# Editing a minibinder against a PilZ domain-containing protein

The target is a PilZ domain-containing protein from Hyphomicrobiales.

Target sequence: MARVKPPQERRREERQRTRLRSGKIVNLDGRFVVECQFIDIAPHGAKIRVREALYMPERFWLFDDHYARALLARLAWRKGREFGVEFIIDPTVIPLDEERLAHLAGKYYSL

Starting binder: SKEKIERAKRILDEAAETVKDHKLLSKAIKVLEKLISEMASGEVTDKMISKAKNLIQNAGFLADISGLKELDEKLLSIIQ

Computed backbone of the complex, before any changes:
Amino acid sequence: MARVKPPQERRREERQRTRLRSGKIVNLDGRFVVECQFIDIAPHGAKIRVREALYMPERFWLFDDHYARALLARLAWRKGREFGVEFIIDPTVIPLDEERLAHLAGKYYSL
Amino acid sequence: SKEKIERAKRILDEAAETVKDHKLLSKAIKVLEKLISEMASGEVTDKMISKAKNLIQNAGFLADISGLKELDEKLLSIIQ
């Protein structure tokens, strides 16, 4: 019988490489909390993994390192270092200013 | 400027039709349309500009993760 590498394993690795996207969790006041990776992204939310298990605020800025953009999100669930987050549009929340966004884009907090 | 506001309105009108079945992205576009209308009808403040830039970036983010990269690019062109 011929052995064939499972397609699921190959697709999983390819999806992780092409979908791997780093970000930052930032308090509403603009202070950095922790770096994360987007494990799975959907229209209304994401599954993220953080480097360190720590307390997360109820609502926060999810900063996308690729585009240097922040989107408001709320914590939906937690399982260890993995978090489910829901994206929010709330125009009453004061956005991060351009100086803060530029600072986040230019910094690597985990060395 | 008045020309930038009118271009933004045209882009947002097209975006709203494109994303009418996407709840969150549609909400972002509607909030942005309201803000642009307020900017068109009165004095434009720094707070309004900051909110508009943030909403445009938020809508672009949502468009990108929804596979609508051309929409993301068109939305970002509003703030240039």

All structures and binding outcomes here are computational predictions, and none has been measured.

## Helix 3 and the target's strands

Q: Round 1 makes Leu62→Ala in binder helix 3. What does the shorter side chain do?

A: Predicted affinity decreases sharply, so the start remains the running best. Leu62 rests against the target's hydrophobic Leu71, Phe87 and Ile89, whereas alanine only grazes Leu71, probably leaving this patch poorly filled.

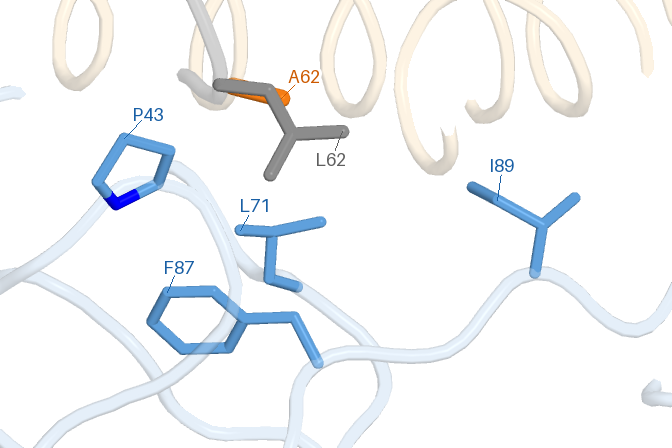
Binder Leu62→Ala, with the old side chain gray, the new one orange, and target Pro43, Leu71, Phe87 and Ile89 blue. Here and below, any dashes link polar atoms that lie close in one sampled model; only those that persist from model to model count as bonds in the text.

Q: How does Gln57→Glu, also in helix 3, fare in round 2?

A: Predicted binding is essentially unchanged, and the edit is dropped. Glutamate sits more firmly against the target's oppositely charged Arg69, but binder Leu62 loses its hydrophobic packing, which may cancel any benefit.

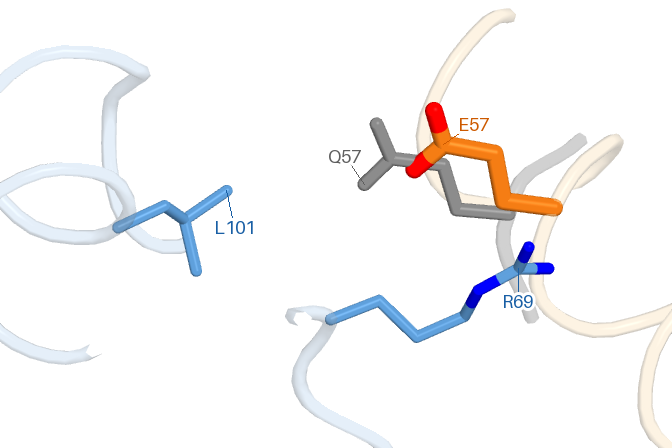
Binder Gln57→Glu beside target Arg69 and Leu101.

Q: Round 3 pairs Asn54→Val in helix 3 with Asp72→Tyr in helix 4. What follows?

A: The design is predicted to bind worse, and neither edit stays. Valine preserves asparagine's contact with target Pro95, but neutral tyrosine cannot replace aspartate's salt bridge to target Arg69. This round alone cannot separate the two effects.

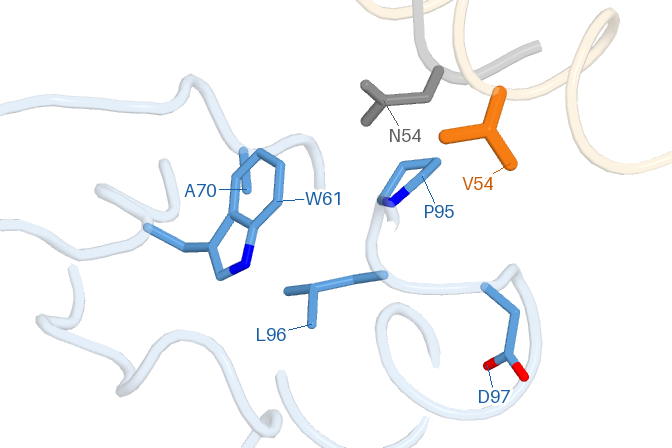
Binder Asn54→Val near target Pro95, Leu96 and Asp97.

## Helix 2 and the contacts around target Arg69

Q: What happens in round 4, with Leu24→Asn in helix 2 and Phe61→Asn in helix 3?

A: Predicted binding is greatly reduced, and both edits are discarded. Leu24 normally covers target Phe87 and Ile89, while Phe61 lies against target Asp64 and Leu71. Small polar replacements plausibly weaken both patches, but the modelled complex is too uncertain to show their contacts.

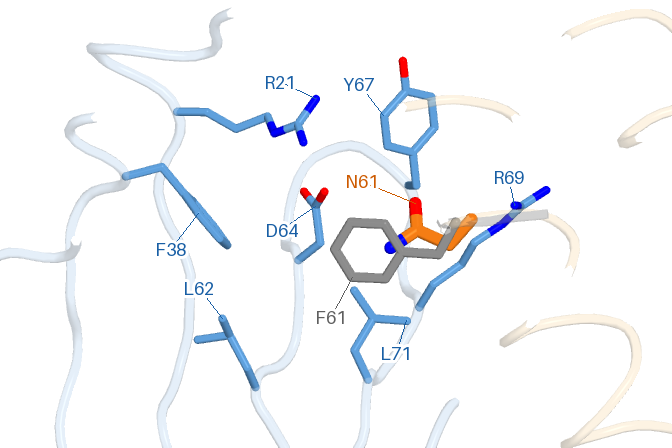
Binder Phe61→Asn with nearby target residues, including Asp64, Tyr67, Arg69 and Leu71.

Q: Round 5 tries Lys23→Arg in helix 2. What is the effect?

A: Predicted affinity stays about level, so Lys23 remains. Both side chains are positive, and neither makes a lasting contact with the target.

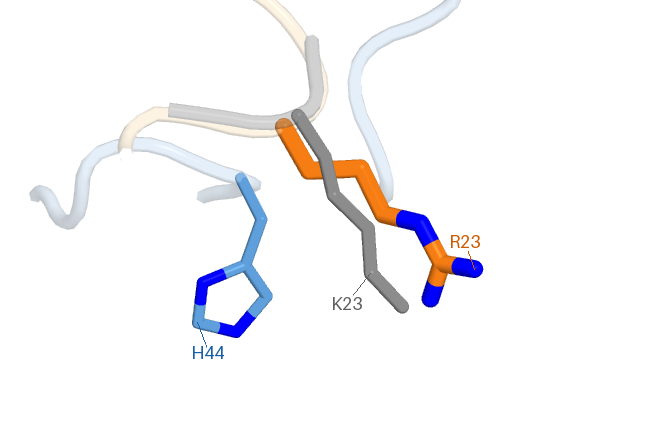
Binder Lys23→Arg near target His44.

Q: In round 6, how does Asp72→Tyr perform alone?

A: The binder is predicted to bind more weakly, so Asp72 stays. Tyrosine gives up the salt bridge to target Arg69 and only brushes target Tyr67. Losing that charge pair likely contributes to round 3's result as well.

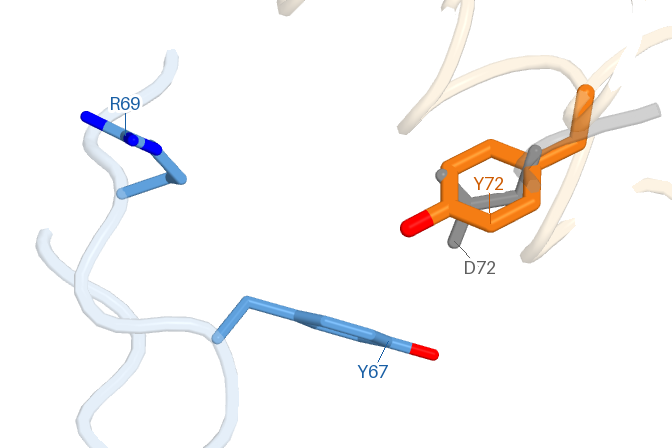
Binder Asp72→Tyr beside target Tyr67 and Arg69.

Q: Round 7 combines Lys4→Arg in helix 1 with Leu24→Lys. How does the design respond?

A: The predicted effect is strongly negative, and the pair is rejected. Binder position 4 has no stable target contact before or after, making position 24 the likelier cause. Lys24 forms a salt bridge with target Glu86 and a hydrogen bond to the backbone of target Phe87, but leaves target Ile89. The new polar bonds apparently cannot repay the lost hydrophobic packing.

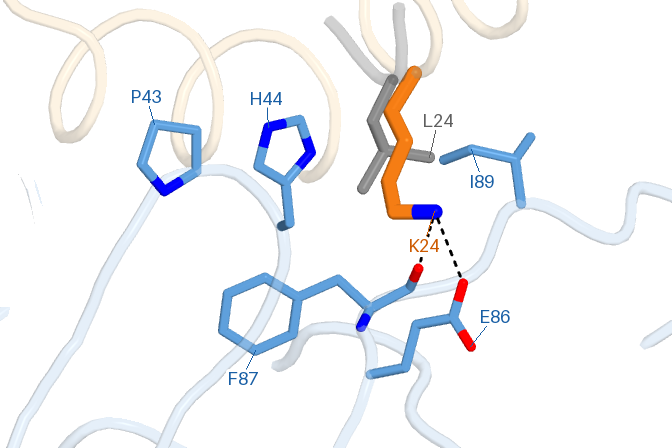
Binder Leu24→Lys among target His44, Glu86, Phe87 and Ile89.

## Helix 3 and the target's loops

Q: What comes of Asp64→Gln, in binder helix 3, in round 8?

A: Predicted affinity increases, and this design becomes the running best. Glutamine still lies against target Tyr67, though without aspartate's hydrogen bond, and binder Phe61 now meets that ring too. A neutral amide may be easier to bury there than a carboxylate.

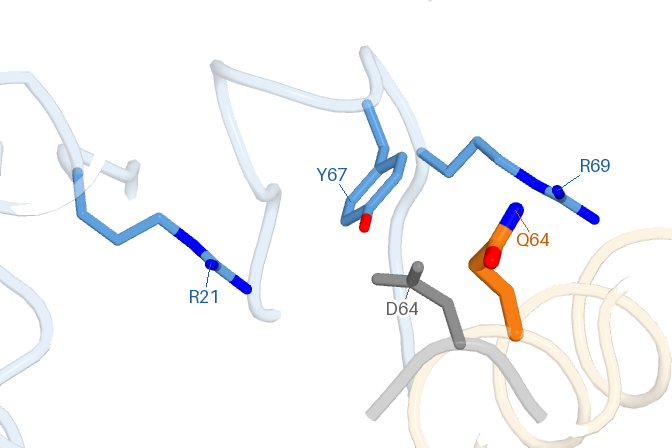
Binder Asp64→Gln near target Arg21, Tyr67 and Arg69.

Q: Round 9 brings Thr18→Glu in helix 1 and Asn54→Ser. What is the result?

A: Predicted binding is improved, and both edits carry forward. Serine keeps the contact with target Pro95 and adds a hydrogen bond to the backbone of target Leu96, while binder Leu55 also settles against Pro95. A small hydroxyl side chain may suit this loop. Binder position 18 makes no consistent contact either way, but its contribution cannot be excluded.

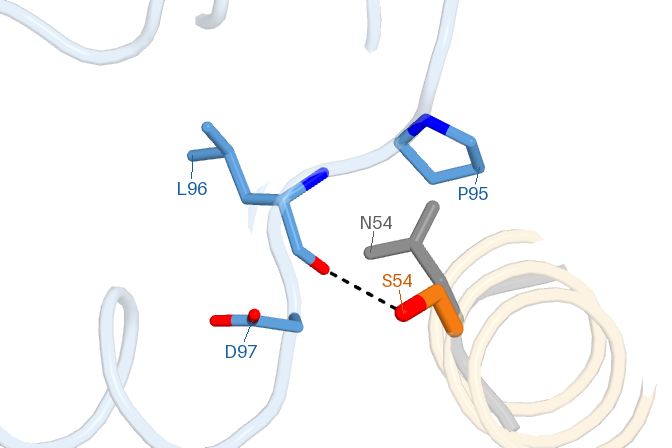
Binder Asn54→Ser near target Pro95, Leu96 and Asp97, with the old binder overlaid on the new pose.

Q: How do Lys51→Gln and Gly60→Ala, both in helix 3, fare in round 10?

A: Predicted affinity decreases, and neither is kept. Before and after, position 51 only skims target Pro91, and position 60 only skims target Arg69. The cost may lie elsewhere: binder Lys27 and Ser54 lose their hydrogen bonds to the target backbone at Ile89 and Leu96.

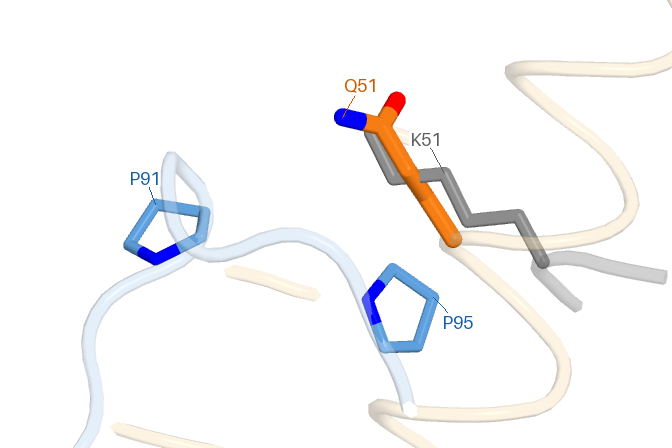
Binder Lys51→Gln beside target Pro91 and Pro95.

Q: Round 11 pairs Lys51→Gln with Asn58→Gln in the same helix. What happens?

A: The design is predicted to bind more tightly and becomes the running best. Gln51 now hydrogen-bonds to the target backbone at Pro91 and Val93. Position 58 trades a hydrogen bond to the backbone of target Ala70 for packing against target Trp61 and Leu71, perhaps through glutamine's longer reach. Neither edit is isolated, and round 10 suggests that Gln51's value depends on its neighbours.

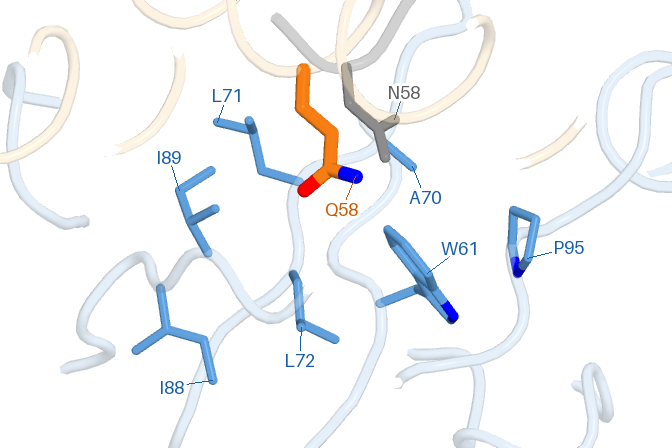
Binder Asn58→Gln with surrounding target residues, including Trp61, Ala70 and Leu71.

## The surfaces around target Leu71 and Ile89

Q: What do Leu24→Lys and Gln58→Asp do in round 12?

A: The design is predicted to bind far worse, and both edits are dropped. Lys24 again pairs with target Glu86 while leaving target Ile88 and Ile89. Asp58 keeps target Leu71 but loses target Trp61. Each puts a charge near hydrophobic surface, so both may contribute.

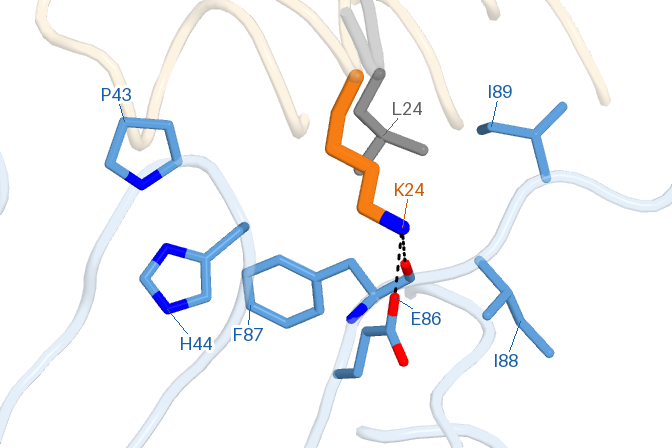
Binder Leu24→Lys among target His44, Glu86, Phe87, Ile88 and Ile89.

Q: Round 13 makes Gln57→Trp and Phe61→Gln. How does it compare?

A: Predicted binding is about the same, and the running best stands. Gln61 retains target Arg69 and Leu71 but loses target Asp64 and Tyr67. Trp57 gives up a side-chain hydrogen bond to target Arg69 and spreads across that residue, Glu98 and Leu101 on the target. Its broad ring may compensate, or glutamine may itself be adequate at position 61.

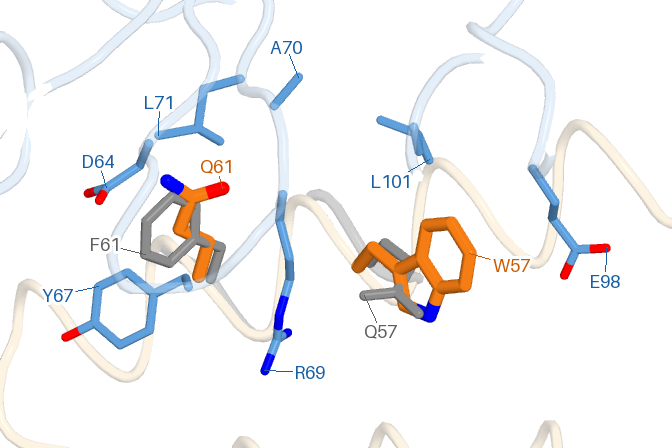
Binder Phe61→Gln and Gln57→Trp near target Tyr67, Arg69, Leu71, Glu98 and Leu101.

Q: What about Phe61→Asn on its own, in round 14?

A: Predicted affinity decreases steeply, so Phe61 stays. Asparagine touches target Arg69 and hydrogen-bonds to the backbone of target Ala70, but loses target Asp64, Tyr67 and Leu71. Since both phenylalanine and glutamine reach Leu71, asparagine is probably too short.

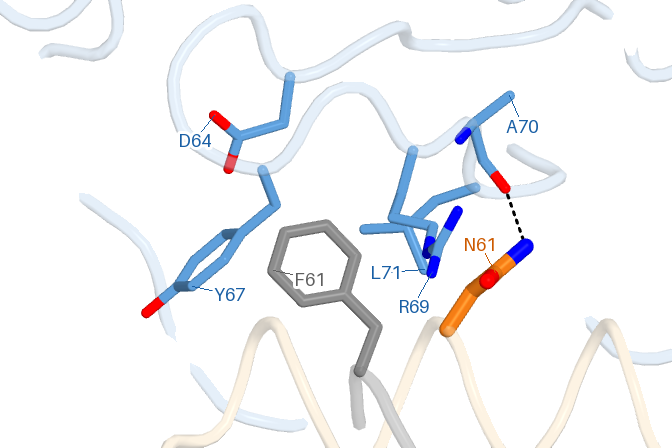
Binder Phe61→Asn beside target Asp64, Tyr67, Arg69, Ala70 and Leu71.

Q: Round 15 joins Ala28→Asn in helix 2 with Leu76→Arg in helix 4. What results?

A: The predicted effect is roughly neutral, and neither edit is adopted. Asparagine keeps alanine's contact with target Ile89. Arg76 replaces leucine's packing against target Arg69 with a nearby like charge. That would normally be unfavorable, and the contacts do not clearly explain why it is tolerated.

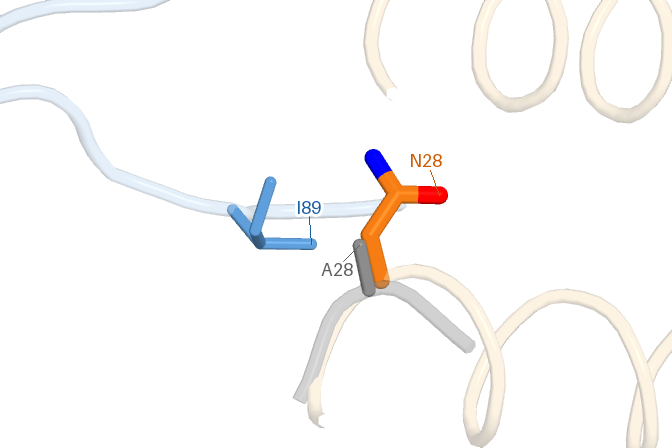
Binder Ala28→Asn beside target Ile89.

Q: How do Leu24→Ile and Ala28→Arg perform in round 16?

A: Predicted affinity hardly changes, and the edits are set aside. Position 24 shifts from target Phe87, Ile88 and Ile89 to target Pro43 and His44. Arg28 keeps the contact with target Ile89 and adds a hydrogen bond to the backbone of target Ile88, possibly offsetting that shift.

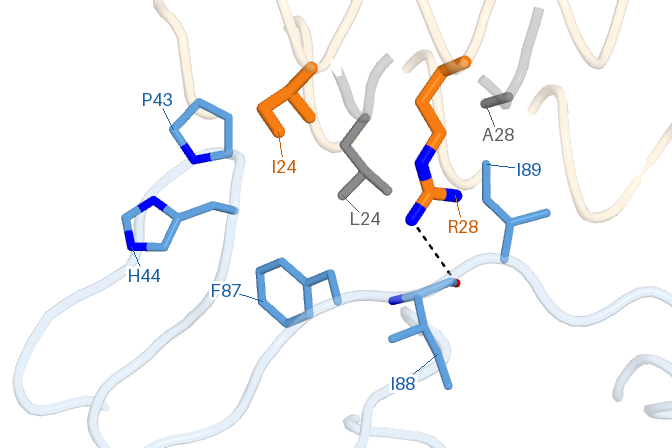
Binder Leu24→Ile and Ala28→Arg near target Pro43, His44, Phe87, Ile88 and Ile89.

## The whole interface

The overall best design comes from round 11. It carries Thr18→Glu, Lys51→Gln, Asn54→Ser, Asn58→Gln and Asp64→Gln, and is predicted to bind far better than the start, with a confidently modelled interface.

Final binder: SKEKIERAKRILDEAAEEVKDHKLLSKAIKVLEKLISEMASGEVTDKMISQAKSLIQQAGFLAQISGLKELDEKLLSIIQ

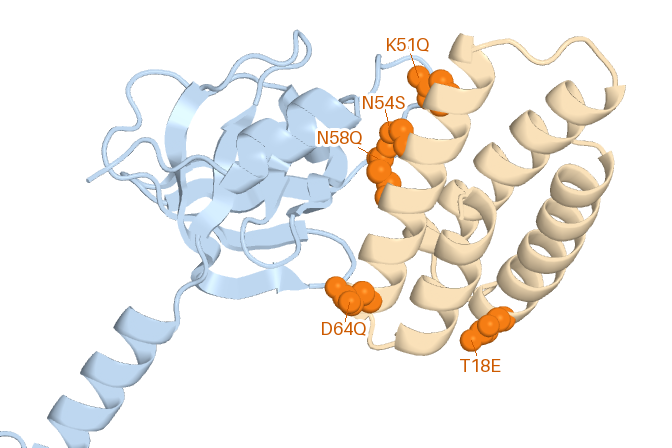
The final complex, with the target pale blue, the binder pale orange and side chains that differ from the start as orange spheres.

The predictions favor a hydrophobic centre: binder Leu24 and Leu62 covering target Leu71, Phe87 and Ile89, and binder Phe61 spanning target Tyr67 and Leu71. Around it they favor neutral polar binder residues, with Gln51 and Ser54 along the target's Pro91–Pro95 loop, Gln58 against target Trp61, and Gln64 against target Tyr67. Of these four, only Gln64 is tested alone. An acidic residue at binder position 72 suits target Arg69.

They argue against shrinking binder position 62 to alanine or 61 to asparagine, replacing Asp72 with tyrosine, and probably placing lysine at 24. On this surface, a new hydrogen bond or salt bridge is not expected to make up reliably for lost hydrophobic packing.